Residue replacements in a minibinder against a Mycobacteroides SRPBCC family protein

The target was an SRPBCC family protein from Mycobacteroides.

Target sequence: MARIVWEFRQPREKVWMAIMNAELWPVGFVDFSPTAGAKFRSKLIPTAGTNYTGTLLCEVLEAVDFQSLSVRIYAQRRGAPPTLWEIRSELTDKDTGGTSAVMNVYGTNADEPEERILLNILGAVTRWIYGRAEKDLGSADSESAAQ

Starting binder sequence: SEFLREILKQLSKEEKKAFYEFLQKYFDKGESDYEKFFRKKLSEEIRDKFYGLIYLAMLLYKKENKDSSGEDDEEIIRKMFKEMKEVLEEELKE

The predicted pose of the binder on its target:
Amino acid sequence: MARIVWEFRQPREKVWMAIMNAELWPVGFVDFSPTAGAKFRSKLIPTAGTNYTGTLLCEVLEAVDFQSLSVRIYAQRRGAPPTLWEIRSELTDKDTGGTSAVMNVYGTNADEPEERILLNILGAVTRWIYGRAEKDLGSADSESAAQ
Amino acid sequence: SEFLREILKQLSKEEKKAFYEFLQKYFDKGESDYEKFFRKKLSEEIRDKFYGLIYLAMLLYKKENKDSSGEDDEEIIRKMFKEMKEVLEEELKE
Repeated sequence: MARIVWEFRQPREKVWMAIMNAELWPVGFVDFSPTAGAKFRSKLIPTAGTNYTGTLLCEVLEAVDFQSLSVRIYAQRRGAPPTLWEIRSELTDKDTGGTSAVMNVYGTNADEPEERILLNILGAVTRWIYGRAEKDLGSADSESAAQ
Repeated sequence: SEFLREILKQLSKEEKKAFYEFLQKYFDKGESDYEKFFRKKLSEEIRDKFYGLIYLAMLLYKKENKDSSGEDDEEIIRKMFKEMKEVLEEELKE
């Protein structure tokens, strides 16, 4: 899986604030900053069934507030070449006043079983982040309407 | 536990049965090394389909417990697998 699309009813700035709240992400990171050149790393993630060491080393390549974030990911493996990906996350305005969120992953190798596993993990995490954001934003809208 | 039920609901009946058989082997065969068990006992089909969801569940479980310094992946996965096995026993008995 190399591309995820998620549609939100809320404007781009609210969506960005919801999805970029790193405290809520399933994976913990150290030193994360949405600033070009920032280097950060994941806390240890589960690696069962793979040769991955469990830490993702990351660098922000580009960052535009409320619009886009590009991150290079380096995942080292024991006895195998590392996985090196670029993740590009973008928000665009919809004609309807909502937001389209798109995440693309570049540098994937579909012939590598362990890369497919890591990609499936990234996909599940990303969809959870978007789904949680959509739920939280929808609840905030409903609370305002109920008053 | 509500999250784990949500994960299991995404599986077909055949997939639930396959995962249940895996869990029986996990607990009955005495695998203490969770990483070794995944490499040796989990079919590639189940691994590819379920890995993302299992790993997400592990990540969320570790975050909720907040004891990351004392965590043991084997203990966390064992607790999750025991709960999932109990849910499947309830669902598959009927």

Nothing was measured in the laboratory; all structures and outcomes are computed predictions.

Trial 1 put valine in place of binder Lys63, a helix 4 residue that hydrogen-bonded to the backbone of target Glu23 and Trp25 and lay against Leu24. The binder bearing valine was predicted to stick to the target far worse than the starting design, which remained the current lead. No reliable complex emerged, probably because a short, nonpolar side chain cannot supply those hydrogen bonds.

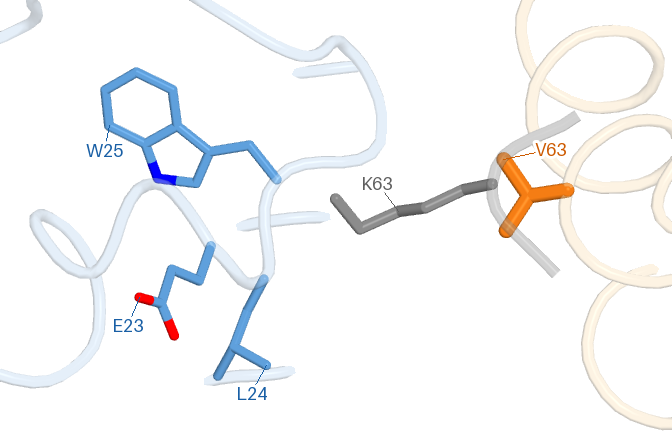
Valine (orange, new) in place of Lys63 (gray, old), with target Glu23, Leu24 and Trp25 (blue). These views use one predicted model apiece and draw its polar contacts as dashes; the text counts only contacts that most of the models share.

Trial 2 put aspartate in place of Glu35, in helix 3 and without a lasting contact, and tyrosine in place of Leu60, which touched target Pro26 and Trp128 from helix 4. Predicted affinity worsened. Tyr60 kept both partners and Asp35 bonded to the backbone of target Gly49, but binder Asp48 lost its salt bridge to target Arg116, and binder Tyr55 let go of target Pro46 and Ala48. The bulkier ring may have shifted helix 4, although neither replacement was tested alone.

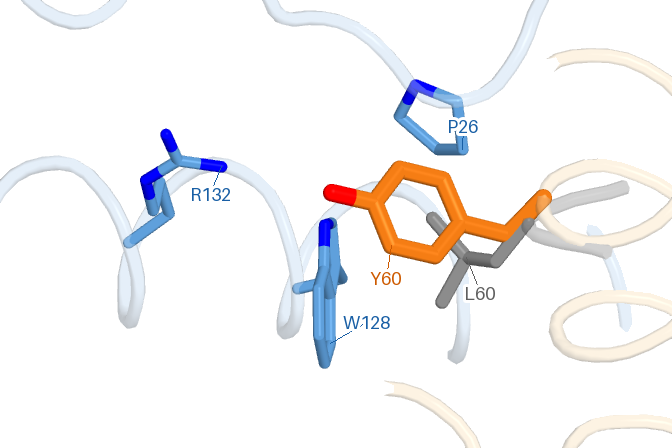
Tyrosine in place of Leu60, with target Pro26, Trp128 and Arg132.

Trial 3 combined glutamate in place of Phe3, aspartate in place of Glu44, phenylalanine in place of Tyr51 and leucine in place of Tyr55. Phe3 had no stable partner and Glu44 grazed target Arg116. Both tyrosines bonded to the backbone of target Ala48, with Tyr51 also touching target Ile117, and Tyr55 target Pro46, Thr47 and Ile121. The variant's computed affinity was far lower than the current lead's. It could not be placed reliably, and removing both hydroxyl groups may have contributed.

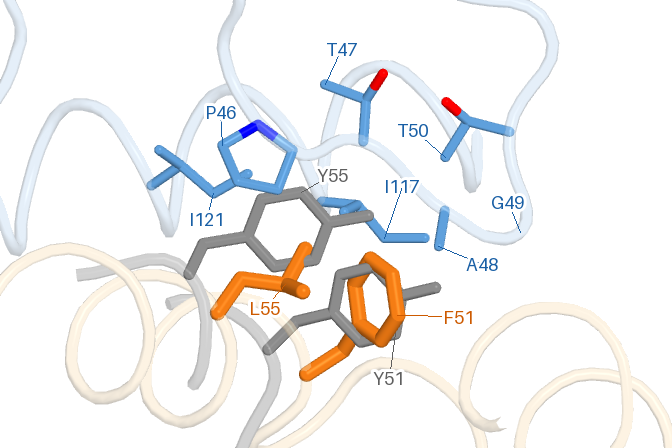
Leucine in place of Tyr55 and phenylalanine in place of Tyr51, with target Pro46 to Thr50, Ile117 and Ile121.

Trial 4 put proline in place of Glu35, which had no regular partner. Relative to the current lead, this was predicted to favor complex formation, and it was carried forward. Pro35 rested on target Ala48, suggesting that a compact nonpolar ring suits this loop. Binder Phe3 reached target Trp128, while helix 4 traded some contacts with target Pro46 and Ala48 for contacts with Ile45.

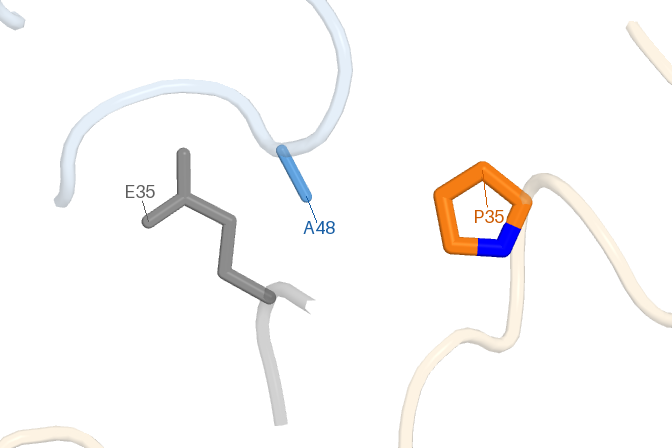
Proline in place of Glu35, with target Ala48 and the earlier binder overlaid on the new pose.

Trial 5 introduced tryptophan in place of Glu6, methionine in place of both Ile7 and Leu60, and glutamine in place of Asp48. Glu6 and Asp48 had formed salt bridges with target Lys135 and Arg116, respectively; Ile7 had brushed target Trp128, and Leu60 had touched it and Pro26. In the prediction, the combination greatly hurt binding. No dependable arrangement was found, plausibly in part because both salt-bridging acids were gone.

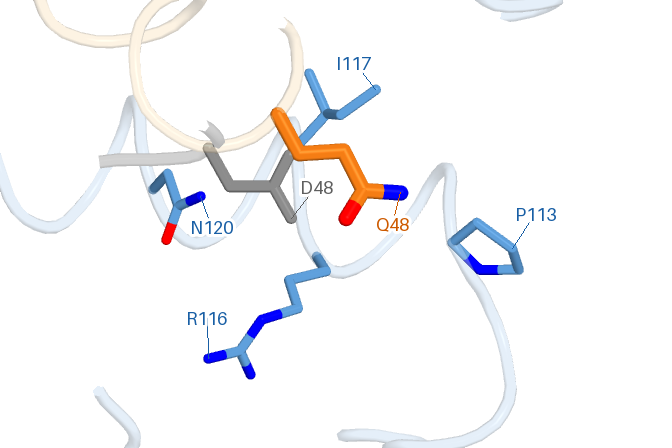
Glutamine in place of Asp48, with target Pro113, Arg116, Ile117 and Asn120.

Trial 6 put isoleucine in place of Leu53, which grazed target Ala124, and phenylalanine in place of Glu64, a helix 4 residue without a stable contact. The variant was expected to bind more avidly than the current lead and succeeded it. Neither position gained a contact, but binder Gln10 now bonded to the backbone of target Ala124 and leaned on Ala124 and Arg127. The benefit may have been indirect, through the seating of the helices.

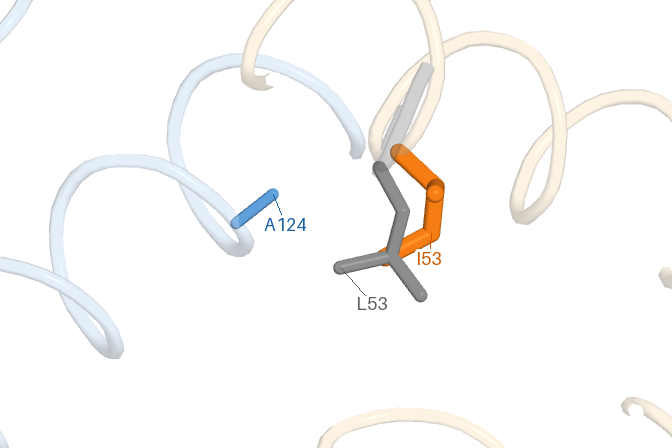
Isoleucine in place of Leu53, with target Ala124.

Trial 7 put glutamine in place of Tyr55 and tyrosine in place of Asp73. In this lead, Tyr55 touched target Pro46, Thr47 and Ile121 and bonded to the Ala48 backbone, while Asp73, in helix 5, had no lasting partner. The binder bearing both was predicted to stick about as well as the current lead, which was retained. Gln55 kept target Ile121 and bonded to the backbone of target Ile45, against which Tyr73 also settled. These gains perhaps offset packing lost by binder Met58 and Leu59.

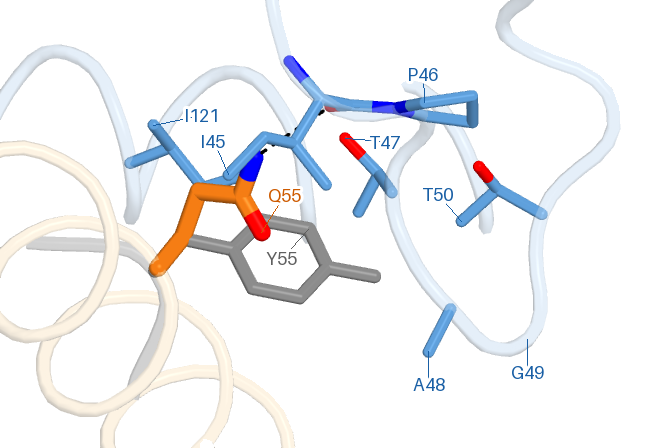
Glutamine in place of Tyr55, with target Ile45 to Thr50 and Ile121.

Trial 8 tested glutamine in place of Tyr55 alone, starting from the same contacts. Predicted affinity was roughly maintained, and the current lead stayed. Gln55 lay against target Pro46 and Ile121, suggesting that this lead needed neither an aromatic ring nor a hydrogen bond there.

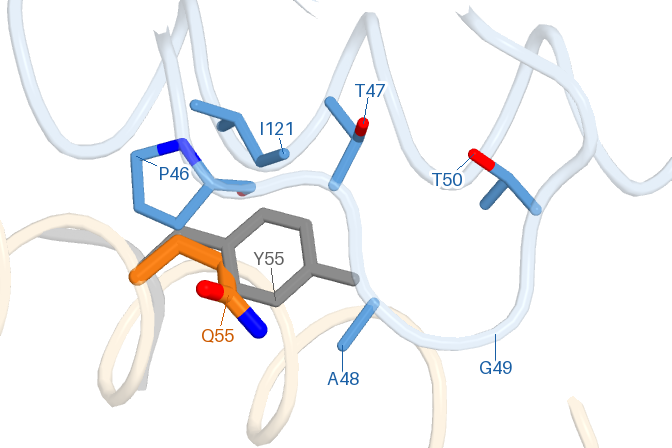
Glutamine in place of Tyr55, with target Pro46 to Thr50 and Ile121.

Trial 9 put histidine in place of Tyr51, which touched target Ile117, and tyrosine in place of Met58, which touched target Pro46. Computed affinity was lower than the current lead's. Both new residues kept those partners, but binder Leu59 lost target Val27 and Ile45, and binder Lys63 lost target Leu24. A rigid ring at position 58 may have fitted the loop less well than flexible methionine, though its effect was not isolated.

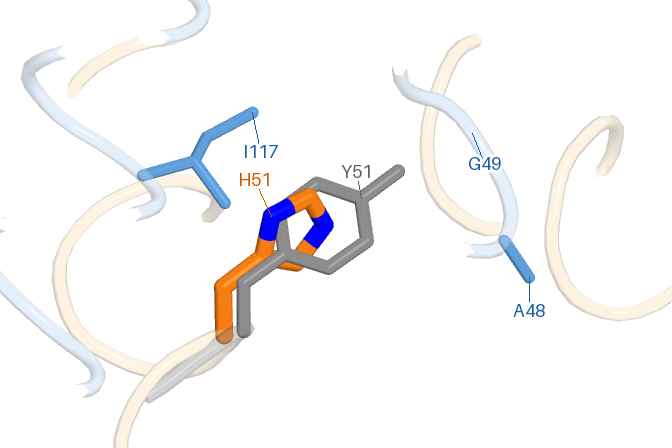
Histidine in place of Tyr51, with target Ala48, Gly49 and Ile117.

Trial 10 put histidine in place of Ile7, which rested on target Trp128 from helix 1. Relative to the current lead, this was predicted to strongly disfavor complex formation. His7 found no stable partner, and binder Gln10 lost its hold on target Ala124 and Arg127. An aliphatic side chain here probably helps seat helix 1 against the tryptophan.

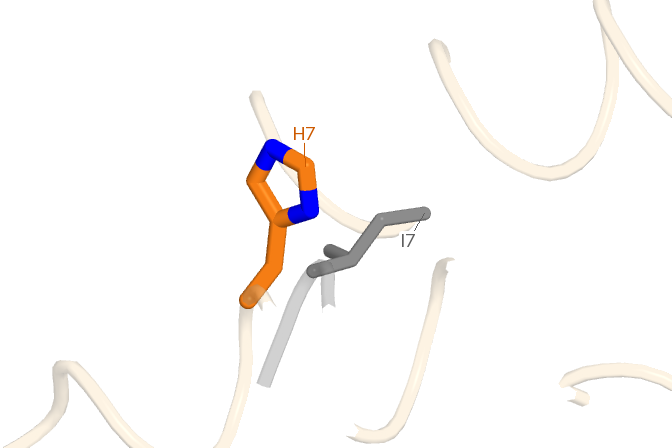
Histidine in place of Ile7, with the earlier binder overlaid on the new pose and no target residue near enough to draw.

Trial 11 combined lysine in place of Glu6, methionine in place of both Tyr51 and Leu60, and alanine in place of Gly52. Glu6 had touched target Trp128, Tyr51 target Ile117, and Leu60 target Pro26 and Trp128, while Gly52 had skimmed target Asn120, Ile121 and Ala124. The set greatly hurt modelled binding. Met60 kept its partners and Ala52 pressed on target Asn120 and Ile121, but Met51 lost contact and Lys6 sat beside target Lys135. Charge repulsion and the lost packing were both plausible causes.

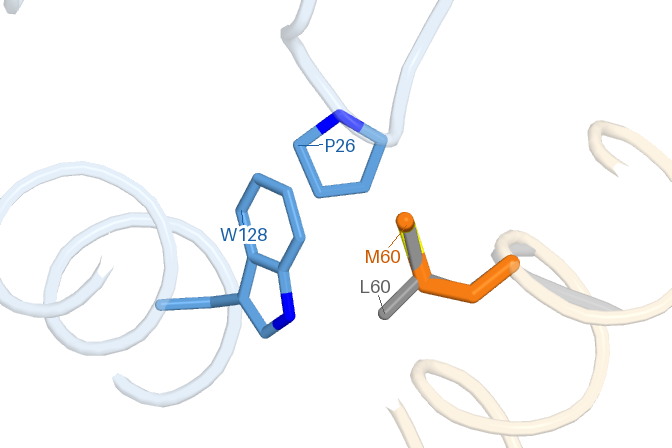
Methionine in place of Leu60, with target Pro26 and Trp128.

Trial 12 introduced valine in place of Ile7, threonine in place of Lys29, tyrosine in place of Phe37 and histidine in place of Tyr51. Only Ile7 and Tyr51 had regular partners, target Trp128 and Ile117, respectively. The variant was expected to bind more avidly than the current lead, and all four replacements were carried forward. Val7 and His51 kept those partners, while Thr29 and Tyr37 gained none. Binder Glu44 settled against target Arg116, and binder Tyr55 moved from target Pro46 and Ala48 to Leu44 and the Ile45 backbone. This rearrangement may explain the gain, which could not be assigned to any one replacement.

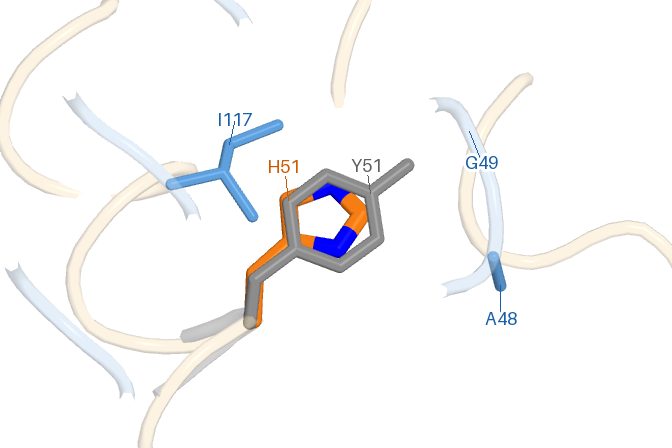
Histidine in place of Tyr51, with target Ala48, Gly49 and Ile117.

Trial 13 put tyrosine in place of Phe3, serine in place of Asp48, glutamate in place of Lys49 and asparagine in place of Leu56. Phe3 and Lys49 had grazed target Trp128 and Asn120, respectively, Asp48 had paired with target Arg116, and Leu56 had nestled among target Pro26, Ala124, Val125 and Trp128. This binder was predicted to stick far worse than the current lead. It had no convincing bound position, likely reflecting a polar amide in a hydrophobic patch, the missing salt bridge, or both.

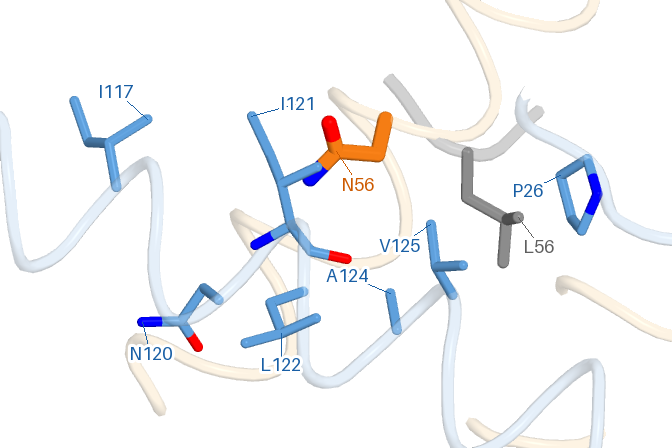
Asparagine in place of Leu56, overlaid on the earlier design's pose, with target residues including Pro26, Ile121, Ala124 and Val125.

Trial 14 put lysine in place of Gln24, in helix 2 and without a stable contact, and glutamine in place of Tyr55, which now touched target Leu44, Thr47 and Ile121 and bonded to the Ile45 backbone. Predicted affinity worsened. Gln55 touched target Pro46 and Ile121, while binder Met58 and Lys62 lost target Ile45. Since glutamine had been tolerated earlier, tyrosine may have mattered more in its new arrangement, or Lys24 may have acted indirectly.

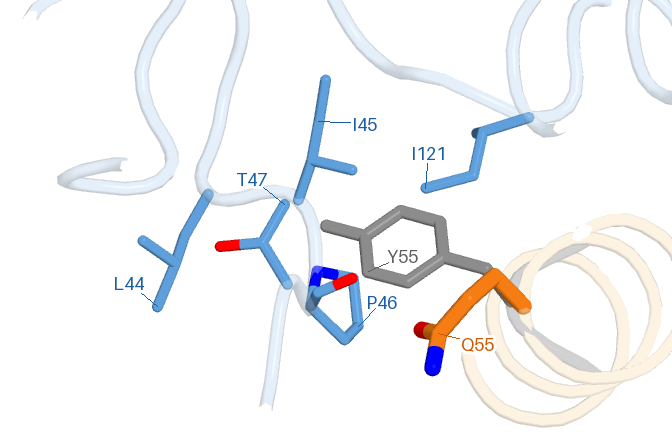
Glutamine in place of Tyr55, with target Leu44 to Thr47 and Ile121.

Trial 15 combined serine in place of both Lys9 and Lys93, aspartate in place of Tyr55 and tyrosine in place of Met58. The lysines had no lasting partners, Tyr55 had the contacts just described, and Met58 touched target Ile45. Computed affinity was lower than the current lead's. Asp55 and Tyr58 both met target Pro46, and Asp55 kept target Ile121. A charge on this nonpolar surface, with lost packing on Ile45, may have outweighed new bonds from binder Glu6 to target Trp128 and Arg132.

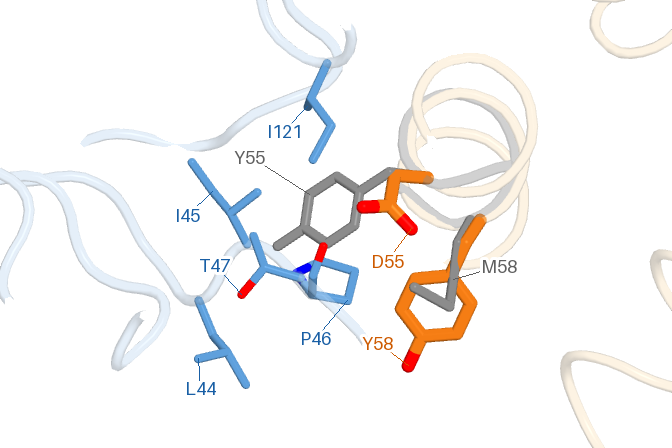
Aspartate in place of Tyr55 and tyrosine in place of Met58, with target Leu44 to Thr47 and Ile121.

Trial 16 put methionine in place of Asp73, which brushed target Ile45. This was predicted to leave complex formation essentially unaffected, and it was not kept. Met73 lay against that isoleucine, but extra packing from helix 5 apparently added little.

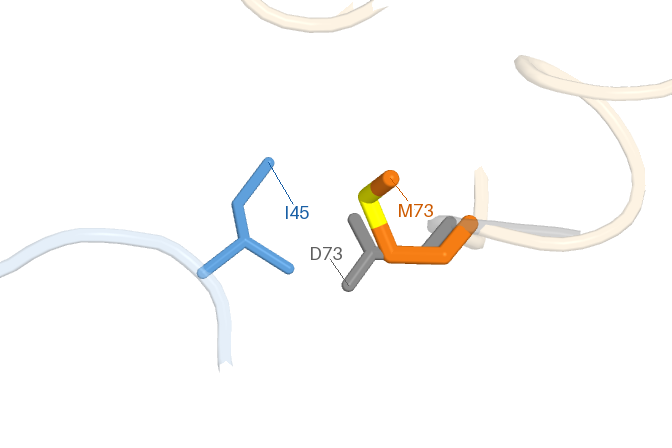
Methionine in place of Asp73, with target Ile45.

Trial 17 introduced phenylalanine in place of both Gln10 and Asp73, valine in place of Lys25 and tyrosine in place of His51. Gln10 had held target Ala124 and Arg127, His51 had touched target Ile117, Asp73 had grazed target Ile45, and Lys25 had no regular partner. The set greatly hurt predicted binding. Phe10 lay on target Arg127 and Trp128, Tyr51 kept its partner, Phe73 skimmed target Pro46, and Val25 gained nothing. Losing the glutamine's hydrogen bond to the target backbone was a plausible contributor.

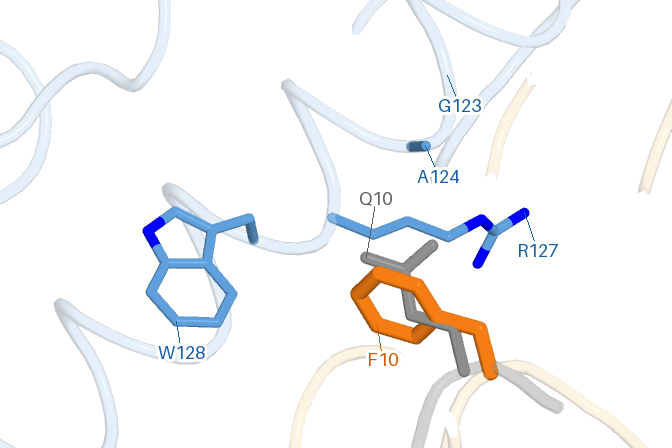
Phenylalanine in place of Gln10, with target Gly123, Ala124, Arg127 and Trp128.

Trial 18 put lysine in place of Leu59, isoleucine in place of Leu60, arginine in place of Lys62 and serine in place of Lys63. Both leucines had touched target Pro26, Leu60 also target Trp128, and Lys62 target Ile45, while Lys63 had bonded to the backbone of target Glu23 and Trp25. The variant was expected to bind far less avidly than the current lead. No credible complex formed. As in trial 1, a shortened residue 63 could account for this, although the charge at position 59 may also have mattered.

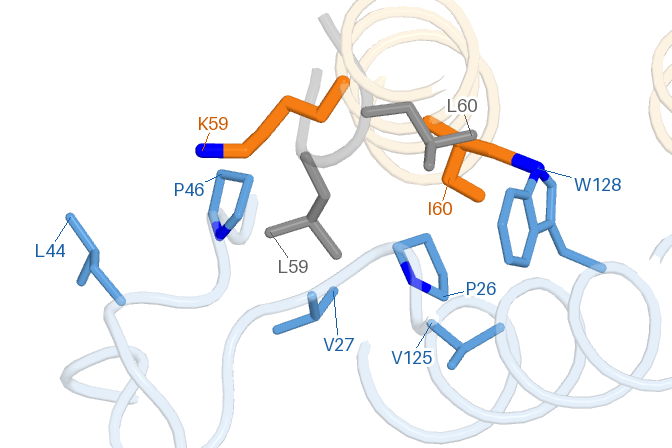
Lysine in place of Leu59 and isoleucine in place of Leu60, with target Pro26, Val27, Leu44, Pro46, Val125 and Trp128.

The best design overall came from trial 12 and was predicted to bind far better than the start. It carried Val7, Thr29, Pro35, Tyr37, His51, Ile53 and Phe64.

Final binder sequence: SEFLREVLKQLSKEEKKAFYEFLQKYFDTGESDYPKYFRKKLSEEIRDKFHGIIYLAMLLYKKFNKDSSGEDDEEIIRKMFKEMKEVLEEELKE

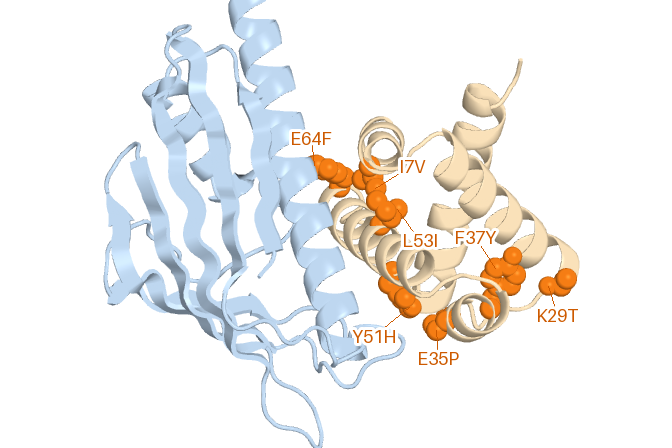
The whole final complex, with the target pale blue, the binder pale orange and side chains that differ from the start as orange spheres.

The predictions favor a binder whose helix 4 presents leucines at positions 56, 59 and 60 to the hydrophobic surface around target Pro26 and Trp128. Polar anchors flank them, with binder Lys63 bonding to the backbone of target Glu23 and Trp25, and acids at 44 and 48 facing target Arg116. They also favor a ring at 51 against target Ile117, and binder Pro35, Tyr55 and Met58 along the target loop from Leu44 to Ala48, although glutamine served at 55 in an earlier lead. In helix 1, they favor valine or isoleucine at 7 against target Trp128, glutamine at 10 for the backbone of target Ala124, and acidic residues near target Lys135. The clearest things to avoid are valine at 63 and histidine at 7. Combined replacements argue, less directly, against polar residues at 56 or 59, positive charge at 6, tyrosine at 58 or 60, and loss of the acid at 48.